# Side chain by side chain: an antibody against a SAM domain

Target, a SAM domain-containing protein from Bilateria: MSVSLSLPVHQWGTEEVGAWLDFLCLSEYKDIFIGHDVRGAELIHLERRDLKDLGVTKVGHIKRILQGIREINRNSSASEA

Starting antibody Fv: VH: EVQLVESGGGLVQPGGSLRLSCAASGFTLRLVIDHWVRQAPGKGLEWVASIFDEFGLISYADSVKGRFTISADTSKNTAYLQMNSLRAEDTAVYYCARHDPFLLGYWGQGTLVTVSS VL: DIQMTQSPSSLSASVGDRVTITCRASQSSYLNLAWYQQKPGKAPKLLIYSTSNLASGVPSRFSGSRSGTDFTLTISSLQPEDFATYYCQQKSSNRLTFGQGTKVEIK

Predicted structure:
């Protein structure tokens, strides 16, 4: 059985995480996420404390990232059903 | 399946106005960015405007700033481009495109806007 | 804004040829580049995202790479359906910039 329309998030490398940050208009964090080797598997488990440790301290940016992670998780569950 | 359908194009005189619509179907995500991209006859692609409605982020190309207004109605899954003070150089096929976090983009088939006396 | 200079503006090639198209960015920083294919009368179709990742359903003969400010789309063995116009596109902040396009024609 073949065909995936998109790369599963657990297979995202740092380039995919970087493209996801661009989608959120948060390209300024690409270098720090890459430098900490945040891949898809790590991304989906990040919490507020982790984001602050990565230097994301603006409340609006934290909320945007956390909402983006929630949407990733929602869509993964829907497509697995 | 995901589909984008543009409407509202047509012939208009210089100085006139048109409102374009982009109706989306098949999307299940709420975090999306809507774009308008235009292509003058025989020319390349030119970005016009974007809206990330969830976060109130809007941007315009310099060539249209002050004349065009992008908006979205999430309850209708539709984006709009209000074009005022139209000029001959605005003549183009106008595409809507939508990006979501799992796909890099979908495009409609375009709607032609002709600005001519 | 980051400007993208695409070259060549057109090229002629035969089926089976290796084809290379280049976009040069005006600045070196935080670039994610996409490549699009457009056939006459049709909307653009995404080929490559994030510099080197193939979009779903795109044949493996397409590849993307980067060297400094130069981004390259390569078609390893041109097929009849590949005759089209190709555009690079970058996103910086909330603004998009397209290259001017490269028309690939049959020789």
């Amino acid at each position: 059985m073949s065909v995936s329309l998109s790369l599963p998030v657990h297979q995202w490398g740092t380039e995919e995480v970087g493209a996801w940050l661009d989608f959120l208009c948060l390209s300024e964090y690409k270098d720090i996420f890459i430098g900490h080797d945040v891949r898809g598997a790590e991304l989906i488990h990040l919490e507020r404390r982790d984001l602050k440790d990565l230097g994301v301290t603006k409340v609006g940016h934290i909320k945007r990232i956390l909402q983006g992670i929630r949407e990733i998780n929602r869509n993964s569950s829907a497509s697995e059903a | 399946e995901v589909q984008l359908v543009e409407s509202g194009g047509g012939l208009v005189q210089p100085g006139g106005s048109l409102r374009l619509s982009c109706a989306a179907s098949g999307f299940t995500l709420r975090l999306v960015i809507d774009h308008w991209v235009r292509q003058a006859p025989g020319k390349g692609l030119e970005w016009v405007a974007s809206i990330f409605d969830e976060f109130g982020l809007i941007s315009y190309a310099d060539s249209v700033k002050g004349r065009f207004t992008i908006s979205a109605d999430t309850s209708k899954n539709t984006a709009y481009l209000q074009m005022n003070s139209l000029r001959a150089e605005d003549t183009a096929v106008y595409y809507c495109a939508r990006h979501d976090p799992f796909l890099l983009g979908y495009w409609g088939q375009g709607t032609l806007v002709t600005v001519s006396s | 804004d980051i400007q993208m200079t695409q070259s060549p503006s057109s090229l002629s090639a035969s089926v089976g040829d290796r084809v290379t198209i280049t976009c040069r960015a005006s600045q070196s920083s935080y670039l994610n580049l996409a490549w699009y294919q457009q056939k006459p009368g049709k909307a653009p179709k995404l080929l490559i995202y994030s510099t080197s990742n193939l979009a779903s359903g795109v044949p493996s003969r397409f590849s993307g790479s980067r060297s400094g400010t130069d981004f390259t789309l390569t078609i390893s063995s041109l097929q009849p359906e590949d005759f089209a116009t190709y555009y690079c596109q970058q996103k910086s902040s909330n603004r998009l910039t397209f290259g001017q396009g490269t028309k690939v024609e049959i020789k």

Antibody residues are labelled HC (heavy chain) or LC (light chain), and unlabelled residues belong to the target. Numbering runs sequentially along each chain, with no antibody scheme applied.

The starting antibody sat against a largely helical surface. HC L31, HC I33, HC F52, HC H99 and HC P101 gathered around the target's F23, while the heavy chain also reached the helix carrying R64, E71, I72, R74 and N75. The light chain met D22, C25 and D31.

All structures and outcomes here are a structural model's predictions, plausible but untested by experiment. Each variant made one swap in the parent sequence, meaning the best design up to that point.

## The light chain loops

The swap LC N32D ranked far lower than the starting sequence. The asparagine, in CDR-L1, had rested against the target's D22 and hydrogen-bonded to it. With aspartate there, the antibody could not be placed reliably. Aspartate has nearly the same shape, but trades a hydrogen-bond donor for a negative charge, which D22 probably repelled.

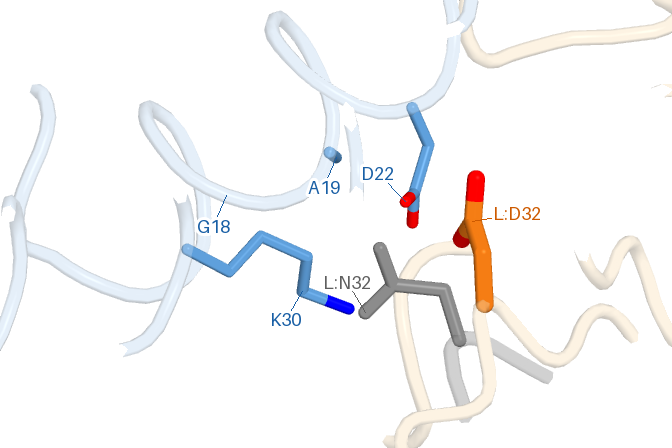
LC N32D laid onto the parent's pose near G18, A19, D22 and K30, with the old side chain gray, the new one orange and target residues blue. In every panel, a dashed line is a polar contact in that particular model; the text follows the consensus of the predictions, so the two can differ.

In CDR-L3, LC S92R ranked higher and became the parent sequence. Neither serine nor arginine kept a steady hold on the target, although elsewhere the backbone of HC R30 gained a hydrogen bond to E71. The local contacts did not explain the improvement.

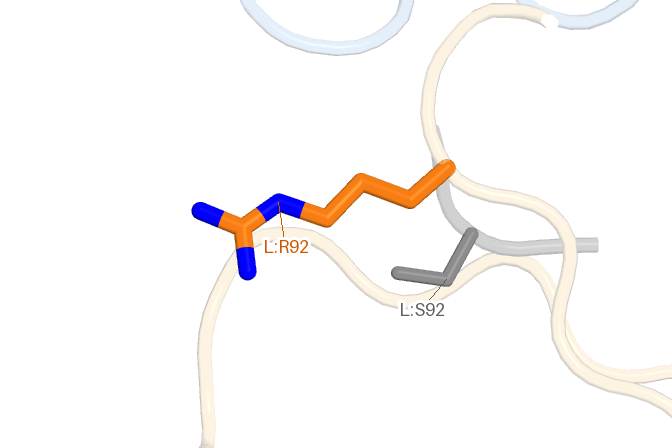
LC S92R, with no target residue near enough to draw.

LC L31I left the ranking about where it was and was not kept. The leucine had only grazed the target's K30, and isoleucine made no lasting contact. Moving the branch point of such a loosely engaged side chain apparently mattered little.

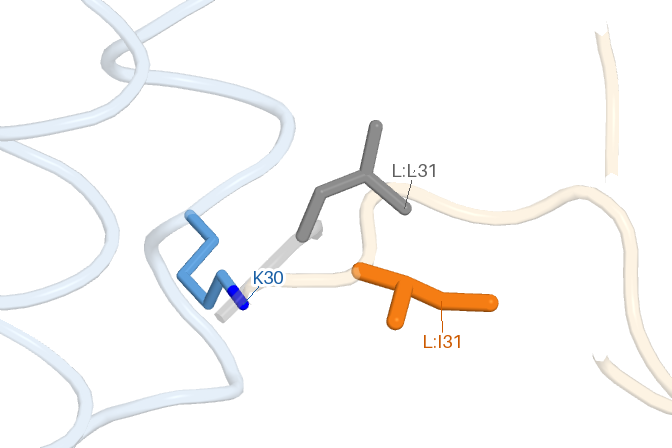
LC L31I beside the target's K30, with the old binder laid onto the new pose.

## The heavy chain's hydrophobic contacts

With HC F102L, the design ranked about level with the parent sequence, which stayed in place. This CDR-H3 phenylalanine had met I72 and N75 in the starting design, but in the current parent it lay against L5 and S6. Leucine settled against W12 and E16 instead, while LC Y30 lost its packing with S27 and LC N32 with D22. In this setting, one set of contacts seemed about as good as the other.

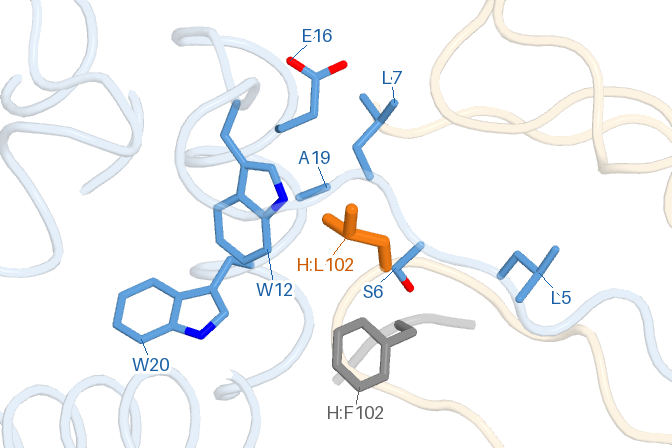
HC F102L among the target's L5, S6, L7, W12, E16, A19 and W20.

HC I33F, in CDR-H1, also made no real difference to the ranking and was set aside. Isoleucine had leaned on F23, whereas the larger ring touched C25. New contacts formed between HC L31 and Q67 and between LC Y49 and L5, yet the extra hydrophobic bulk brought no net benefit.

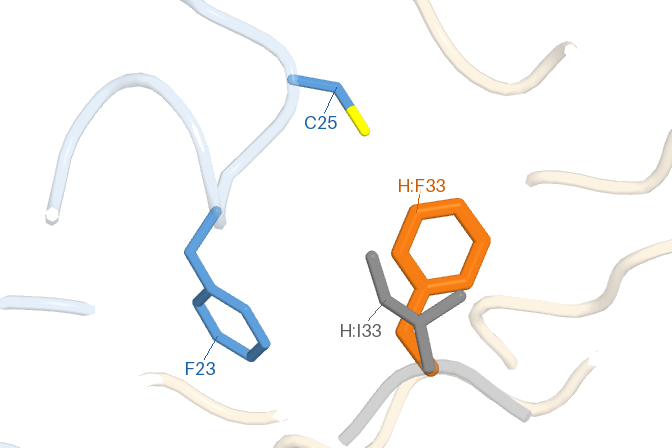
HC I33F next to the target's F23 and C25.

## CDR-H2, from F23 to Q67

The variant HC F52M ranked far lower. Phenylalanine had nestled against F23 and L24, and with methionine no dependable pose emerged. Both side chains are hydrophobic, so the likely loss was shape: a flat, rigid ring offers a packing surface that a flexible chain reproduces poorly.

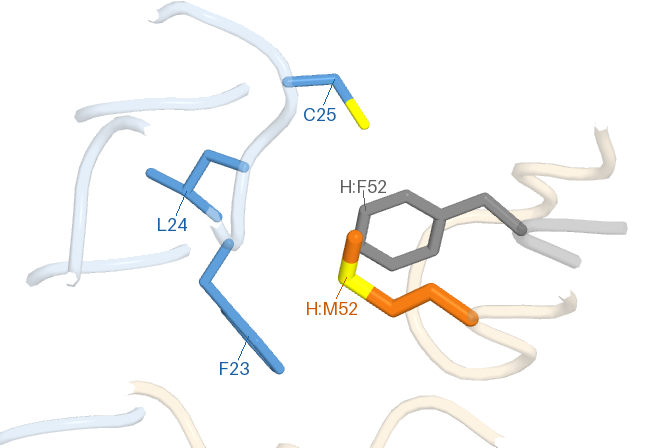
HC F52M beside the target's F23, L24 and C25.

HC F55E likewise fell far below the parent sequence. The ring had lain against R64 and Q67, and the glutamate version had no convincing placement. An acid near an arginine can look like a ready-made salt bridge, but arginine and glutamine also have flat ends and hydrocarbon stems that suit an aromatic partner. That packing was probably what the position supplied.

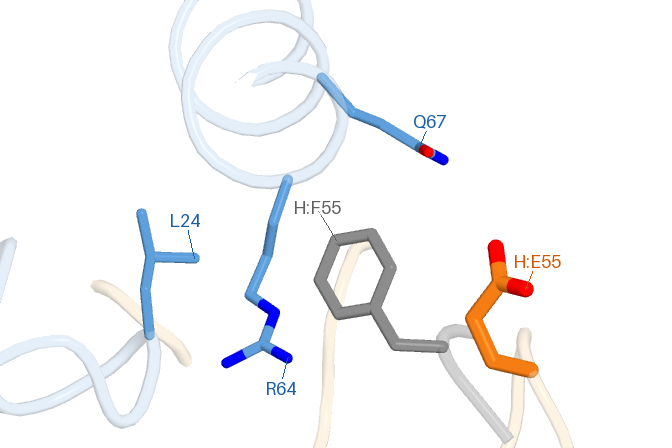
HC F55E laid onto the parent's pose near the target's L24, R64 and Q67.

Next door, HC E54D ranked far lower too. Glutamate had touched Q67 and hydrogen-bonded to it, and with aspartate the complex became uncertain. The charge was unchanged, which suggests that a side chain one carbon shorter lacked the reach or angle for that bond. None of these CDR-H2 swaps was carried forward.

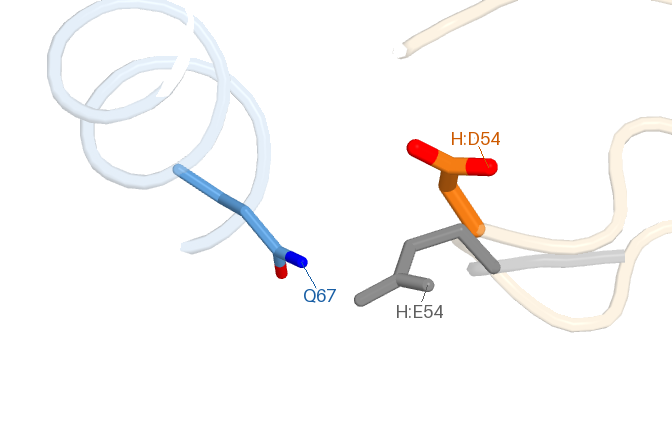
HC E54D laid onto the parent's pose beside the target's Q67.

## CDR-H1, from F23 to R74

HC I33K ranked higher and joined LC S92R in the parent sequence. Like isoleucine, lysine lay against F23, but it also hydrogen-bonded to that residue's backbone. The pose shifted, bringing HC F102 onto I72 and N75 and HC L103 onto E16.

Lysine combines a hydrocarbon stem with an amine that can donate to a backbone carbonyl. That polar tip may have been the advantage, since neither isoleucine nor phenylalanine offered one here, though the shifted pose could also have contributed.

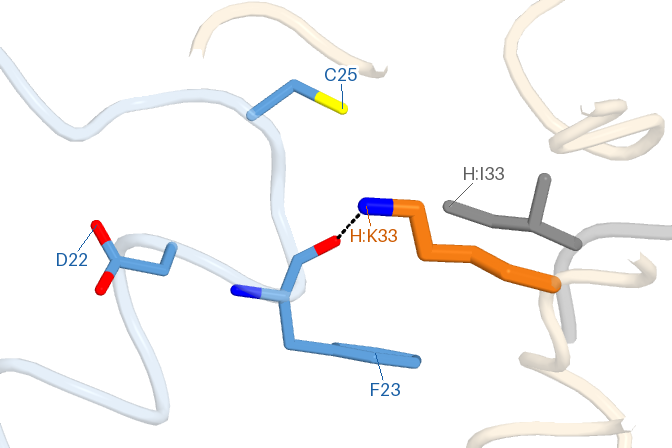
HC I33K with the target's D22, F23 and C25.

The swap HC R30S lifted the ranking again and was kept. Arginine had pressed against the target's R74, placing like charges close together. Serine preserved the backbone hydrogen bond to E71 and added one through its hydroxyl. Elsewhere, HC F102 picked up V9 and HC H99 eased away from F23. Relief of the repulsion and the new bond plausibly both helped, but this swap could not separate them.

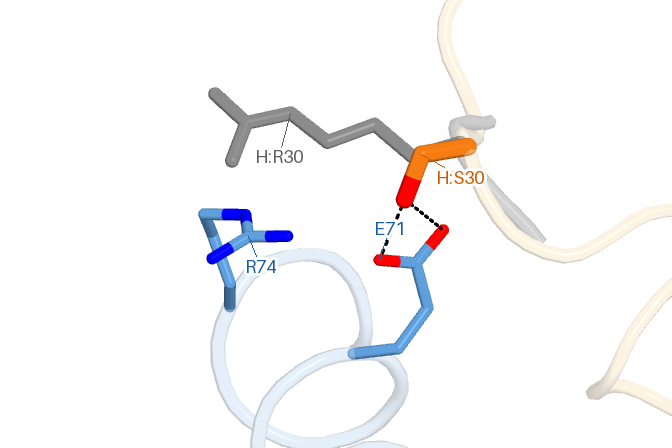
HC R30S beside the target's E71 and R74.

## CDR-H3 and its neighbors

HC H99Q ranked far lower than the new parent sequence. Histidine had only brushed F23, and glutamine made fuller contact with it. However, the pose moved, and HC F102 left V9, I72 and N75 for L5, W12 and A19. The histidine may have helped hold CDR-H3 in position, a job that needs little direct contact with the target.

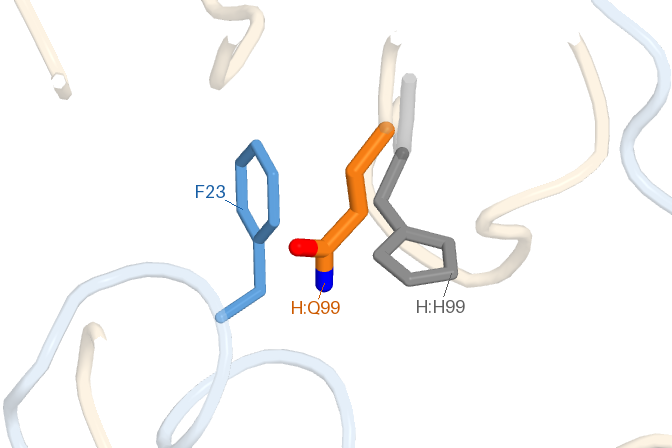
HC H99Q next to the target's F23.

Back in CDR-H1, HC L29F ranked about the same and was not adopted. Leucine had touched E71 and N75, while phenylalanine kept only N75. Contacts appeared between HC P101 and E71 and between LC Y30 and K30, perhaps offsetting the loss.

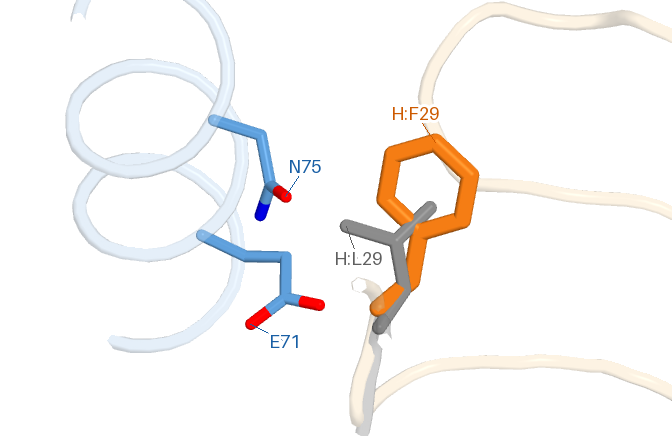
HC L29F beside the target's E71 and N75.

The ranking also held steady for HC L104I, so leucine stayed. It had rested on L5 and S6, whereas isoleucine reached S6 alone. This particular contact with L5, in the loop near the target's N terminus, appeared dispensable.

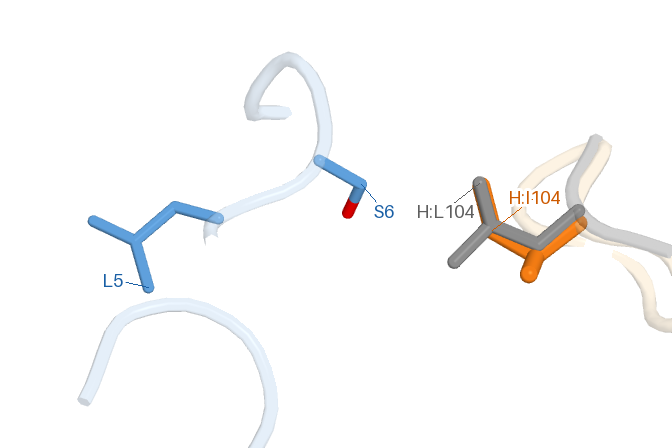
HC L104I near the target's L5 and S6.

HC F102L, repeated in a parent that now carried HC I33K and HC R30S, ranked far lower. Phenylalanine had been seated against V9, I72 and N75. Leucine again went to W12 and E16, and the pose shifted. HC L29 lost its contact with E71, HC L31 lost its backbone hydrogen bond to the same residue, and HC L103 came off W12. New contacts from HC H99 to F23 and from LC S93 to C25 did not compensate.

The same swap had been neutral when the ring lay against L5 and S6. The phenylalanine had probably become an anchor since then, a reminder that tolerance for a swap depends on the surrounding sequence and pose.

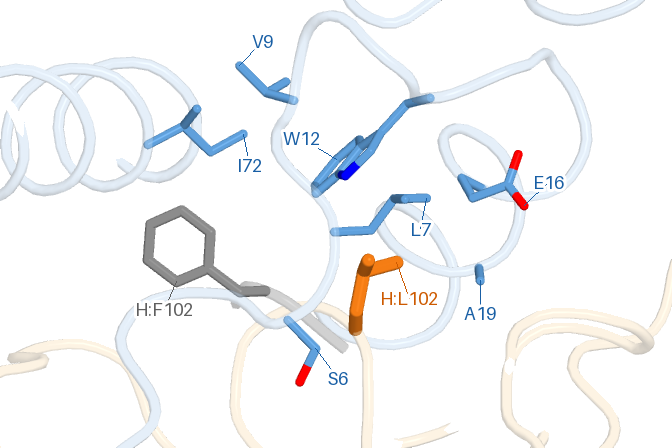
HC F102L among the target's S6, L7, V9, W12, E16, A19 and I72.

A steep drop in rank followed HC P101D. Proline had sat against F23, and the aspartate variant found no reliable pose. A carboxylate is costly to bury beside hydrophobic side chains, and the nearby acids E16 and E71 may have made the site less welcoming still.

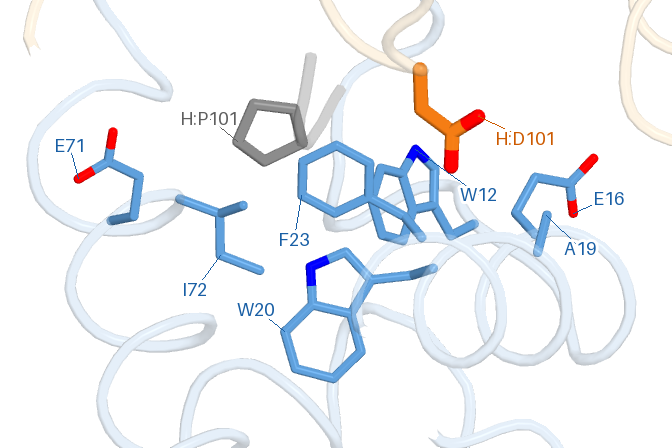
HC P101D laid onto the parent's pose among the target's W12, E16, A19, W20, F23, E71 and I72.

LC Y49N, a framework swap, ranked lower and was dropped. Tyrosine had hydrogen-bonded to the backbone of L7, while asparagine had no consistent partner on the target. Asparagine can form such bonds, but it was presumably too short to span this gap.

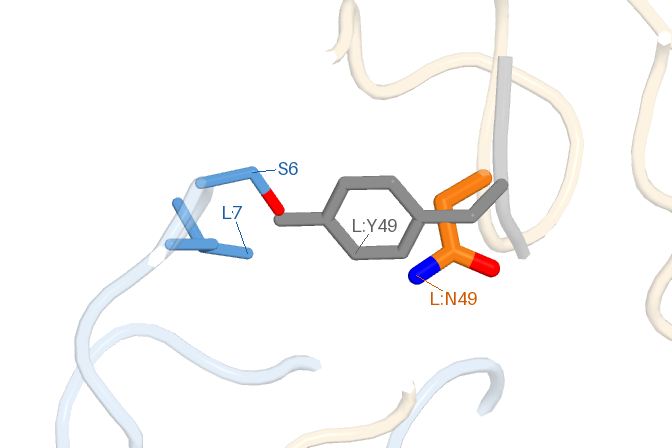
LC Y49N near the target's S6 and L7.

HC P101I ranked about even with the parent sequence and was not kept. Where proline had touched only F23, isoleucine met W20, F23, G68, E71 and I72. Taken with the aspartate result, this suggested a position that suits nonpolar side chains and has some room to spare. The contacts did not explain why broader packing earned nothing extra.

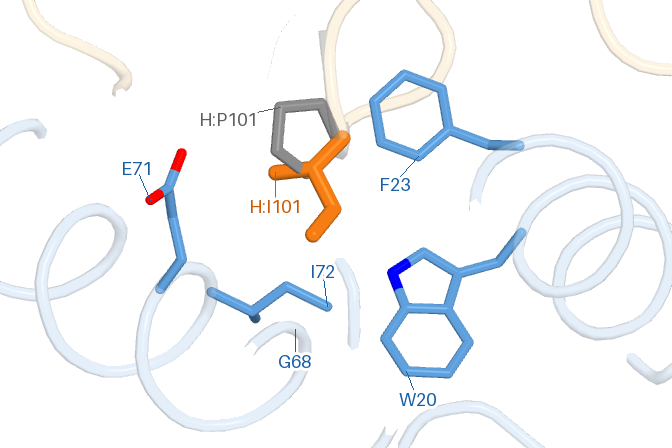
HC P101I among the target's W20, F23, G68, E71 and I72.

## The whole interface

The best design overall: VH: EVQLVESGGGLVQPGGSLRLSCAASGFTLSLVKDHWVRQAPGKGLEWVASIFDEFGLISYADSVKGRFTISADTSKNTAYLQMNSLRAEDTAVYYCARHDPFLLGYWGQGTLVTVSS VL: DIQMTQSPSSLSASVGDRVTITCRASQSSYLNLAWYQQKPGKAPKLLIYSTSNLASGVPSRFSGSRSGTDFTLTISSLQPEDFATYYCQQKRSNRLTFGQGTKVEIK

It carried LC S92R, HC I33K and HC R30S, and ranked far higher than the starting antibody. Confidence in its predicted interface was moderate. In that structure, HC K33 hydrogen-bonded to the backbones of D22 and F23, and HC L103 lay across W12, E16, A19 and W20. The light chain met the acids at that end of the site, with hydrogen bonds from LC T51 to E15 and LC N53 to E16, and a salt bridge from LC R66 to E15.

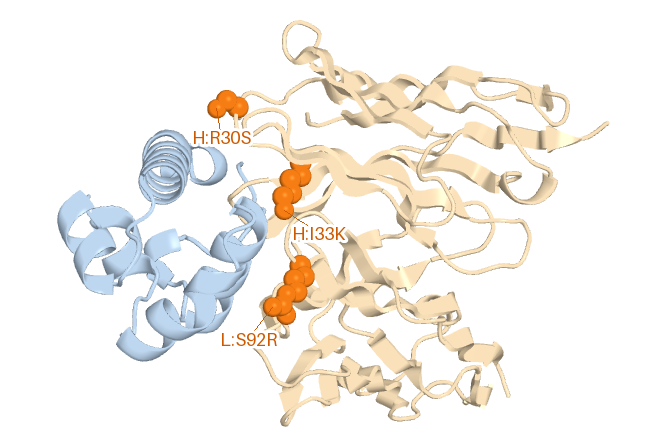
The final complex, with the target pale blue, the antibody pale orange and side chains that differ from the start shown as orange spheres.

## What this target wants from a binder

The predictions favored a mostly nonpolar cover over the target's F23, with an aromatic ring at HC 52 and proline or isoleucine at HC 101. At HC 33 they preferred lysine, which could both pack and reach the target's backbone. On the flanks, they favored phenylalanine at HC 55 against R64 and Q67 and, in the final pose, at HC 102 against V9, I72 and N75. Histidine at HC 99 and arginine at LC 92 were also preferred, despite little or no direct contact.

Among polar contacts, the predictions favored suitable charge and sufficient reach: serine at HC 30 for E71, glutamate at HC 54 for Q67, tyrosine at LC 49 for the L7 backbone, and neutral asparagine at LC 32 near D22. Similar hydrophobic residues were tolerated at LC 31, HC 29 and HC 104, without gain.

They weighed against like charges beside D22 or R74, acids in place of the packing residues at HC 55 and HC 101, shortened hydrogen-bonding side chains at HC 54 and LC 49, and the exchange of a well-seated aromatic ring for a nonaromatic chain.